# Designing a minibinder against bacteriochlorophyll 4-vinyl reductase

The target was bacteriochlorophyll 4-vinyl reductase from Marivita, possibly a single domain of it.

Target sequence: MILPIHEVLETYAGAEERDRIFQEAGLKFLPSPQDPVRERLVAQLHQGIRRDLPEIWRDIMVTAGEKAAQVVLDYRLDASARDLLRRLPWSLATWMLVRTTTQSAWTFSGSGDFRVLRTSMLEISNNPVTRSETSDVPVCLFQQTVLENVFARAVDIRLRCQETQCCAAGGESCRFELSMA

Starting binder sequence: MNDLERLLEALEAFLLFFEMNDGGNPEEDVLEFIERIRDYFEEKDDDDDDDVVEYFLDELEEGVKEAEKKGDEGSLIRLLEKFIKRLKEYIKRA

The predicted pose of the binder on its target:
Amino acid sequence: MILPIHEVLETYAGAEERDRIFQEAGLKFLPSPQDPVRERLVAQLHQGIRRDLPEIWRDIMVTAGEKAAQVVLDYRLDASARDLLRRLPWSLATWMLVRTTTQSAWTFSGSGDFRVLRTSMLEISNNPVTRSETSDVPVCLFQQTVLENVFARAVDIRLRCQETQCCAAGGESCRFELSMA
Amino acid sequence: MNDLERLLEALEAFLLFFEMNDGGNPEEDVLEFIERIRDYFEEKDDDDDDDVVEYFLDELEEGVKEAEKKGDEGSLIRLLEKFIKRLKEYIKRA
């Protein structure tokens, strides 16, 4: 999930600023898409972007999240699996996809504990992205965007995802609510 | 499409996604699937198929509880496959 951020950060802030932010996060070299990335470094990258680029970090995270969602879909769900989901009632299809996403959560939540609390409510406990951060508002815009785009593209284009509770903002966990627009 | 055909379609999709999972609590997952299917059919207000759908769901639930005592995930997959086959045969005769 770092590679979409690397590409998008160059587009928004240029290669020099991207390289500086990555290096300060401890990411001197890009890992291959299949290599695990130390979660502390991922957290430091997200925090560095928010800290150093306060006016554009949201645009960066939304754009990167959209790209990351396509990677998740291409890697995790082939066309026949997506076709099956689209034939089901959206609430059942959402539950099935969330169940699969829970088993594959390491691709975007790392060592965080990903759970389904109910069909419309997803939770990441011990979210490494928010570790040691304090904010007045939820900050998991990248993860929110990935979830929204995965469900919109795999289940129903009308689905939206909103972070309703965030560890950085004083919550016990990060919670994301799915809803129909 | 009638309710039995919808049940069959949901079961086939669930089996595919169940086989893709490589962890968790498989018995709880199947029991939760059954509960969500019951909720979906309750909301449809379709009396004709309700008794037959409930019969099949009750039978599946009992089979899952028996397989839970064994703790064998392969046994759950075979149970689901056998159940789907029985449902297909029932639909053909109806």

All structures and effects on binding described here came from computational prediction, not from laboratory measurement.

## The second helix and its neighbours

The substitution Ile37Tyr, in the binder's second helix, left predicted affinity essentially unchanged. Ile37 had only grazed the target's Leu92, and tyrosine made no lasting contact. Elsewhere, the binder's Phe17 exchanged target Leu77 for Leu84, while its Glu32 lost a hydrogen bond and its Phe33 lost packing, both with target Trp95. Position 37 appeared too peripheral to benefit from a larger ring, and the starting design remained the parent sequence.

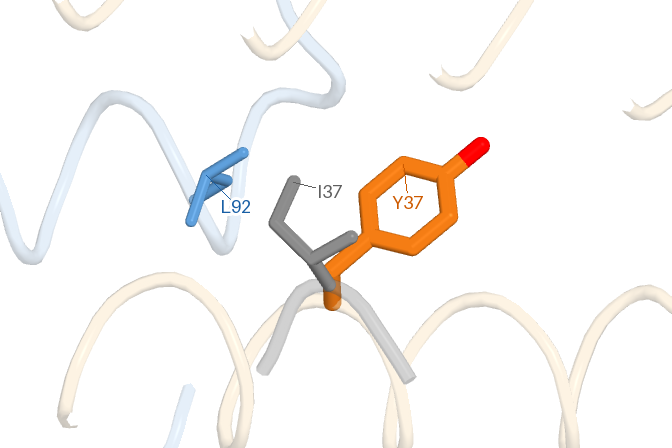
Ile37Tyr near Leu92, with the old side chain in gray, the new one in orange and the target in blue. The close-ups each come from a single predicted structure, whose polar contacts are dashed; the description keeps to bonds found in a majority of the models.

Phe17Ile and Asp29Phe together were predicted to strengthen binding. In the first helix, Phe17 had lain against the target's Leu77, Ala81, Leu85 and Thr100; the smaller isoleucine kept Leu85 and reached Met96. In the second helix, Asp29 had formed a salt bridge with target Arg99, whereas phenylalanine packed against both Arg99 and Trp95. An aromatic ring can cover tryptophan and the flat face of an arginine, which may have outweighed the lost charge pair. Neither substitution was tested alone, and both entered the parent sequence.

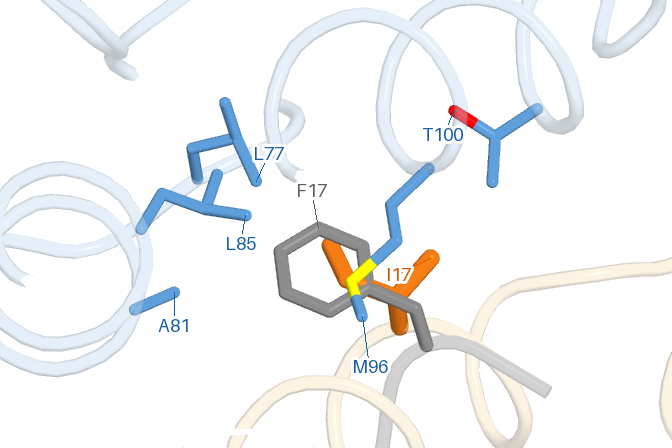
Phe17Ile among target residues Leu77, Ala81, Leu85, Met96 and Thr100.

The variant with Glu28Asp and Glu32Phe, both in the second helix, was expected to be a much weaker binder and was discarded. Glu28 had made no persistent contact, but Glu32 had rested on the target's Trp95 while forming a salt bridge with Arg99. Phenylalanine cannot supply that charge, making position 32 the likelier cause. The model found no reliable binding arrangement, so the new contacts were unknown.

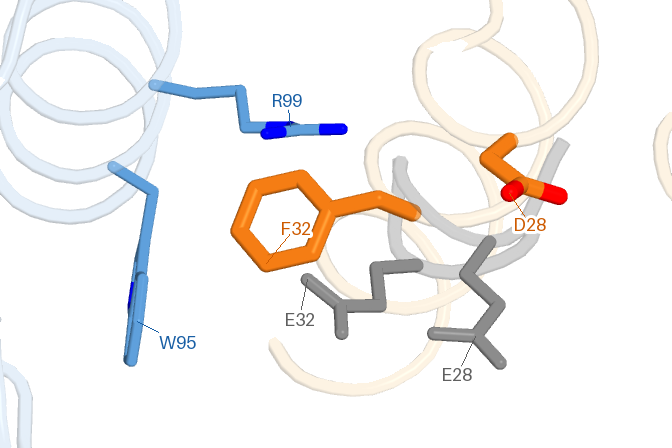
Glu32Phe and Glu28Asp, shown with target Trp95 and Arg99.

Predicted affinity fell sharply with Gly23Ile, Asn25Asp and Phe33Leu, and the parent sequence was retained. Gly23 and Asn25, in the loop between the first two helices, had no stable hold on the target, while Phe33 in the second helix had packed against target Trp95 and Met96. Replacing glycine restricts a loop, and leucine covers less surface than phenylalanine. Without a dependable model of the complex, however, no single substitution could be blamed.

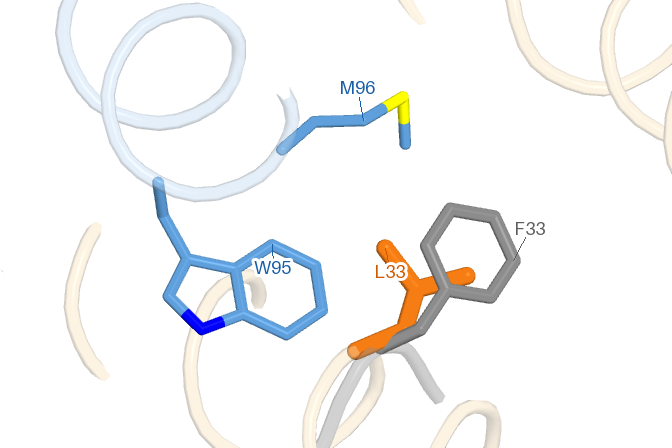
Phe33Leu beside the target's Trp95 and Met96.

Gly24Lys, in the same loop, made no appreciable difference to predicted binding and was not kept. Glycine had made no steady contact, and lysine merely brushed the target's Arg99, a residue of like charge. The binder's Ala13 moved from target Leu84 to Leu88, its Leu16 and Met20 picked up Leu84 and Ala81 respectively, and its Ile37 lost Leu92. These small exchanges apparently balanced out.

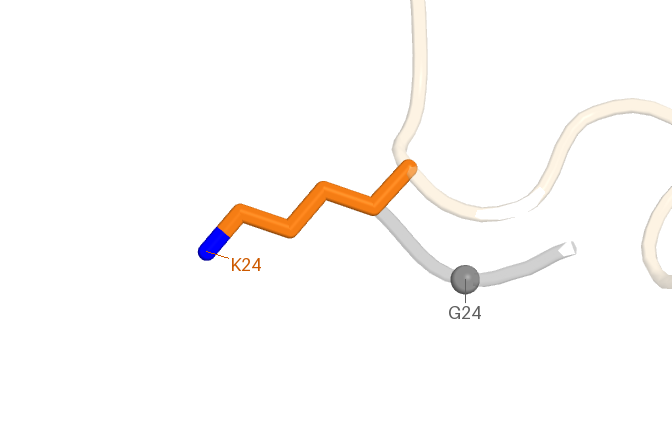
Gly24Lys, with no target residue close enough to be drawn.

## The first helix and the target's nonpolar face

Combining Ala10Leu, Met20Trp and Glu32Trp was predicted to weaken binding greatly. In the first helix, Ala10 had lightly touched the target's Leu88, Leu92 and Met96, and Met20 had rested on Leu77. All three replacements added bulk, which may have crowded the interface, and tryptophan at position 32 also removed the charge that paired with target Arg99. No credible complex emerged to distinguish these explanations, and the variant was dropped.

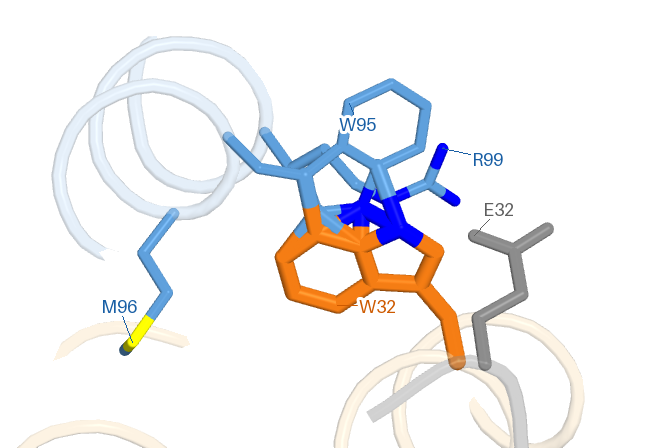
Glu32Trp with target Trp95, Met96 and Arg99.

A variant carrying Glu9Asn, Ala13Gly, Phe29Leu and Glu32Asp was expected to be a far weaker binder and was set aside. In the first helix, Glu9 had formed a salt bridge with target Arg87, and Ala13 had packed on Leu84. Phe29 and Glu32 had both engaged target Trp95 and Arg99. Every replacement was smaller, and glycine also tends to destabilize helices. Aspartate preserved the charge at position 32 but shortened its reach. Several contacts may have suffered at once, although the binder could not be placed reliably enough to tell.

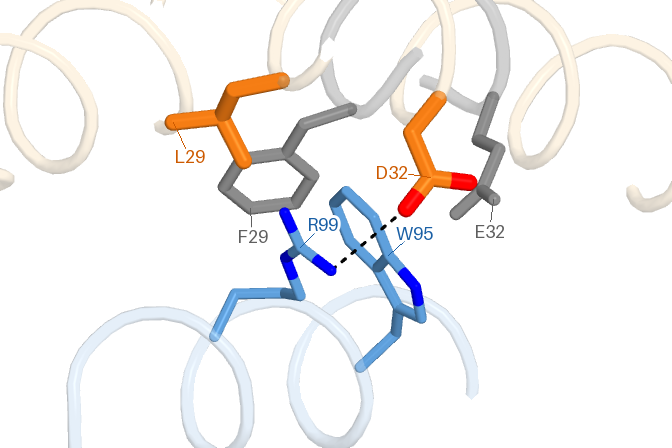
Glu32Asp and Phe29Leu near the target's Trp95 and Arg99.

With Glu9Ile, Asn25Asp and Asp46Lys, predicted affinity rose, and this variant became the parent sequence. Ile9 gave up the salt bridge to target Arg87 but still packed against that residue and added Leu88. Exposed salt bridges often contribute little because water competes for both charges, so covering a leucine may have been a profitable exchange. In the loops, Asp25 came into faint contact with target Arg99, while position 46 had no steady contact before or after. The binder's Phe29 also gained target Thr100. Ile9 offered the clearest explanation, though its effect was not isolated.

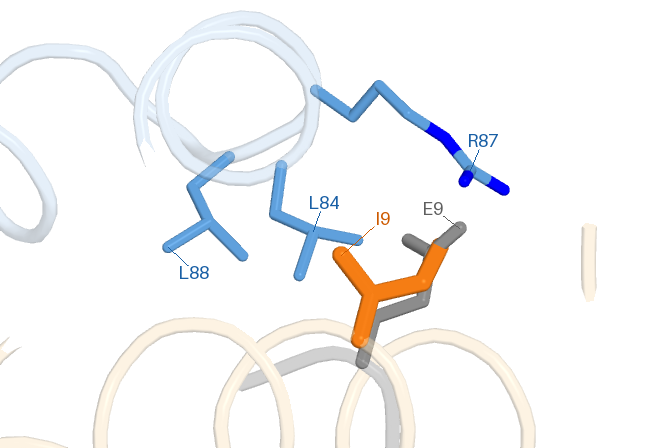
Glu9Ile beside target Leu84, Arg87 and Leu88.

## The surface around Leu92 and Trp95

Phe33Leu on its own was predicted to strengthen binding and was carried forward. Phenylalanine had packed against the target's Trp95 and Met96, whereas leucine contacted Trp95 and Leu92. The binder's Met1, Arg6 and Ile9 also gained packing on target Arg87, Pro89 and Leu84, respectively, suggesting that the smaller side chain let the first helix settle closer. This substitution had earlier belonged to a much poorer variant, so its value evidently depended on the surrounding sequence.

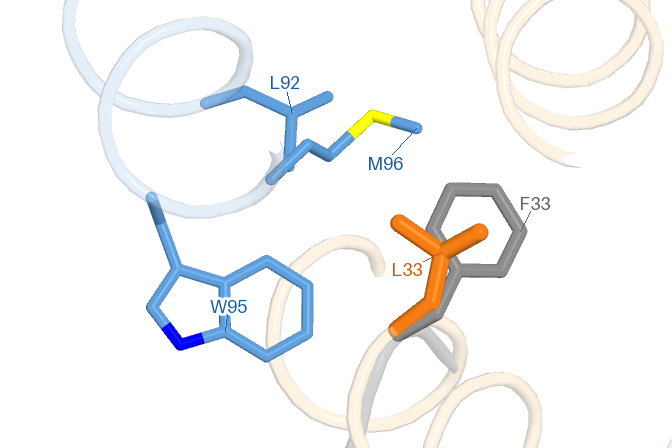
Phe33Leu with the target's Leu92, Trp95 and Met96.

Arg6Asn, Ile9Leu, Phe14Leu and Phe29Leu together brought a steep fall in predicted affinity and were rejected. The binder adopted a different orientation. In the first helix, position 6 left target Pro89 to hydrogen-bond with Ser80 and pack on Ala81. Position 9 moved from target Leu84, Arg87 and Leu88 to Met96 and Arg99, and position 14 traded a slight touch on Met96 for one on Leu92. Phe29 had covered target Trp95, Met96, Arg99 and Thr100, but Leu29 held none of them. Losing that ring may have helped dislodge the binder, though any of the four changes could have contributed.

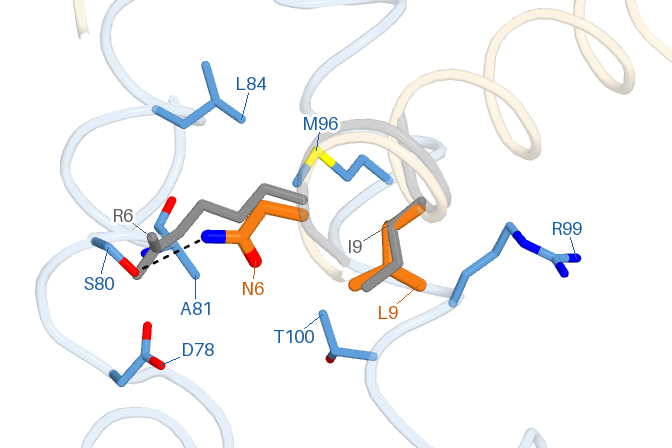
Ile9Leu and Arg6Asn, with the old binder laid onto the new pose, near target residues including Ser80, Ala81, Met96 and Arg99.

The combination of Gly23Asn, Leu33Glu and Ile37Lys was expected to bind much more weakly and went no further. Positions 23 and 37 had lacked steady contacts, whereas Leu33 had sat against the target's Leu92 and Trp95. Burying a carboxylate on such a nonpolar surface costs it its hydration, so Glu33 was the natural suspect. The prediction gave no trustworthy complex in which to check this.

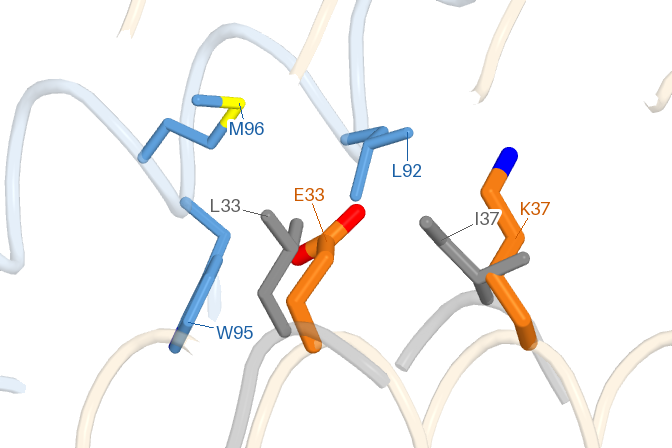
Leu33Glu and Ile37Lys, with the variant laid onto the earlier design's pose, near target Leu92, Trp95 and Met96.

Glu28Asp with Arg36Phe left predicted affinity about level, and the parent sequence stood. Either acid at position 28 only skimmed target Arg99. Arg36, in the second helix, had packed on target Leu92 and Trp95 and hydrogen-bonded to Thr119. Phenylalanine lost that bond but kept the packing and added Ser91, apparently an even trade. The tolerance of Asp28 here also supported the suspicion that Glu32Phe had caused the earlier loss.

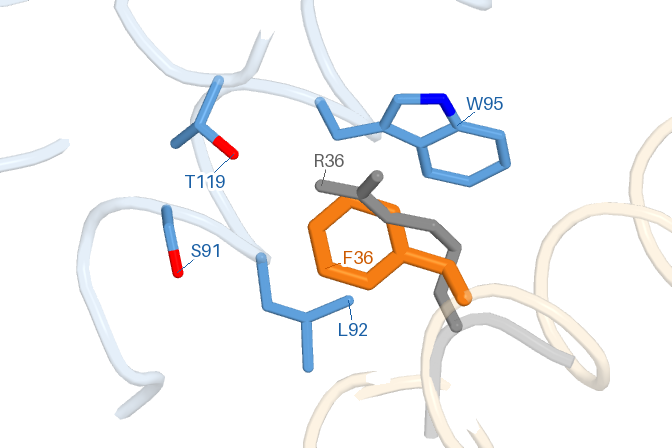
Arg36Phe among target Ser91, Leu92, Trp95 and Thr119.

## The centre and rim of the interface

Ala13Val and Phe29Asp were predicted to weaken binding and were not adopted. Valine extended alanine's contact with target Leu84 to Leu85 and Met96. Asp29 restored the salt bridge to target Arg99 but surrendered the ring's packing on Trp95, Met96 and Thr100. The binder shifted, bringing its Phe18 onto target Trp95, Met96 and Arg99, while its Leu16, Ile17 and Met20 lost Ser80, Leu85 and Arg76, respectively. Extra bulk at position 13, the missing ring, or both could have been responsible.

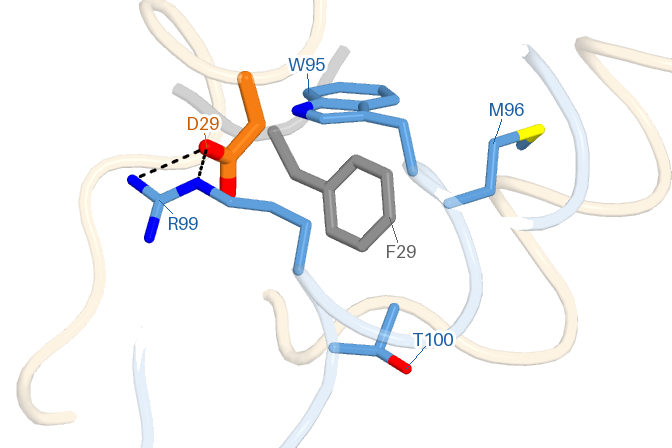
Phe29Asp with the target's Trp95, Met96, Arg99 and Thr100.

The variant with Phe14Leu, Met20Lys, Gly23Ile and Ile37Val was expected to be a stronger binder and became the parent sequence. Leu14 packed against target Met96, which phenylalanine had scarcely reached. Met20 had lain along target Arg76, Leu77 and Asp78; lysine kept only Arg76 but added a backbone hydrogen bond to it. Ile23 gave the loop new packing on target Thr100 and Gln103, while position 37 still made no lasting contact. Target Leu85 passed from the binder's Ile17 to its Ala13. The gain could not be assigned to one change, but Leu14 and Ile23, both previously seen in poor variants, were clearly acceptable in this setting.

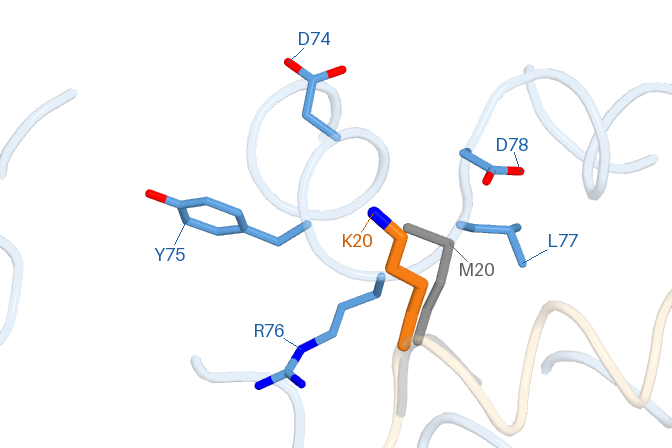
Met20Lys beside target residues including Arg76, Leu77 and Asp78.

Predicted affinity fell with the single substitution Ala13Leu, so alanine was retained. Leucine kept alanine's contacts with target Leu84 and Leu85 and added Ala81 and Met96. However, the binder's Ile17 lost target Leu77, and its Phe29 lost Met96. The larger side chain probably acted as a wedge in a tight space, gaining contacts at its neighbours' expense. The poorer result of the valine-containing variant fitted the same reading.

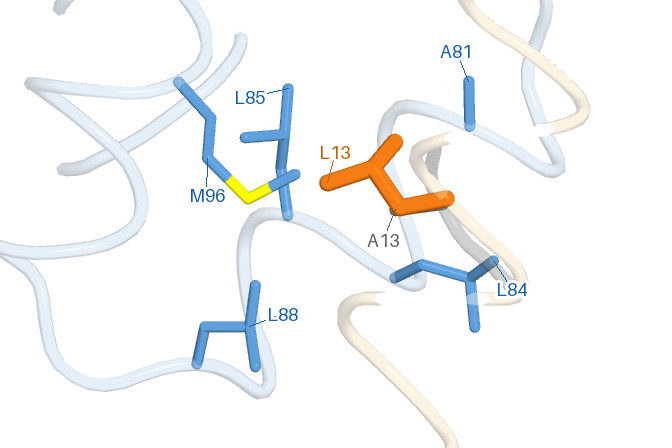
Ala13Leu among target Ala81, Leu84, Leu85, Leu88 and Met96.

Arg6Phe, Lys20Phe, Arg36Tyr and Tyr40Ile together were predicted to weaken binding and were not kept. Phe6 retained target Pro89 and added Leu92, but Phe20 lost both the packing and the hydrogen bond with Arg76. Tyr36 stayed on target Trp95 and exchanged the hydrogen bond to Thr119 for packing on Ser91 and a bond to its backbone. In the following loop, position 40 went from grazing target Ser91 to packing on Thr119. The binder's Asp25 gained a salt bridge with target Arg99, while its Met1 and Ile17 lost Arg87 and Leu77. Release of the Arg76 end of the interface plausibly outweighed the gains.

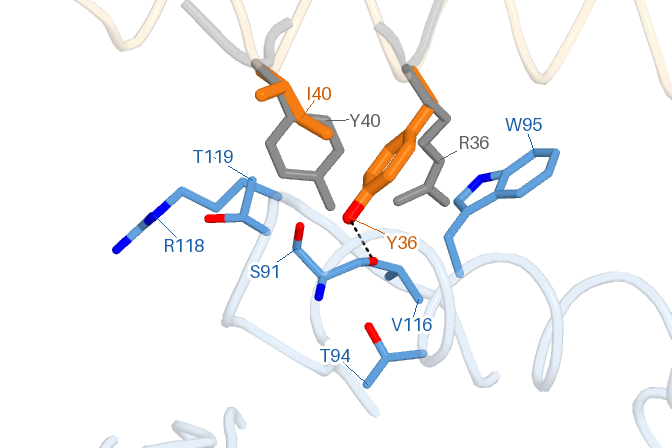
Arg36Tyr and Tyr40Ile, with the old binder laid onto the new pose, near target residues including Ser91, Trp95 and Thr119.

## What the target wants from a binder

The best design carried Glu9Ile, Phe14Leu, Phe17Ile, Met20Lys, Gly23Ile, Asn25Asp, Asp29Phe, Phe33Leu, Ile37Val and Asp46Lys. Its interface was modelled with confidence, and it was expected to be a far stronger binder than the starting design.

Final binder sequence: MNDLERLLIALEALLLIFEKNDIGDPEEFVLELIERVRDYFEEKDKDDDDDVVEYFLDELEEGVKEAEKKGDEGSLIRLLEKFIKRLKEYIKRA

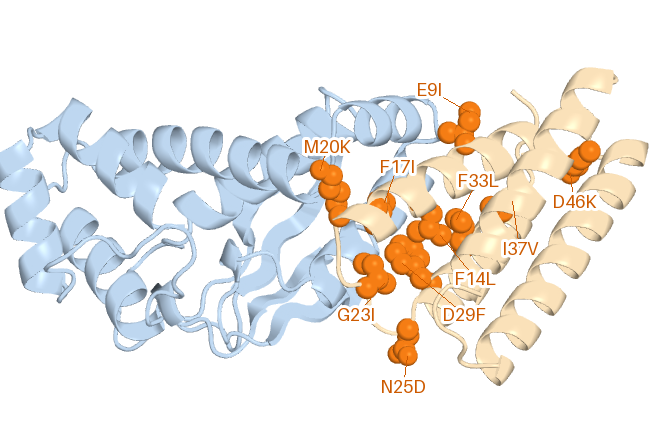
The whole final complex, with the target in pale blue, the binder in pale orange and the side chains that differ from the start as orange spheres.

The predictions favored medium-sized aliphatic side chains at binder positions 9, 14, 17 and 33, spread over the target's Leu77, Leu84, Leu88, Trp95 and Met96. Between them, position 13 did best as alanine against target Leu84 and Leu85. Around target Trp95 and Arg99, the preferred pairing was phenylalanine at binder position 29 and glutamate at 32. Every variant that replaced either was predicted to bind more weakly, though always with other substitutions present.

At the rim, the favored design held target Arg76 through Lys20 and the unchanged Asn21, which also hydrogen-bonded to target Trp106. Its Ile23 covered target Thr100 and Gln103, and its Arg36 lay on Trp95, where phenylalanine also seemed acceptable. Binder positions 24, 28 and 37 offered little. The predictions argued against enlarging position 13 and, less directly, against placing a charge at 33, removing the ring at 29, or giving up the glutamate at 32.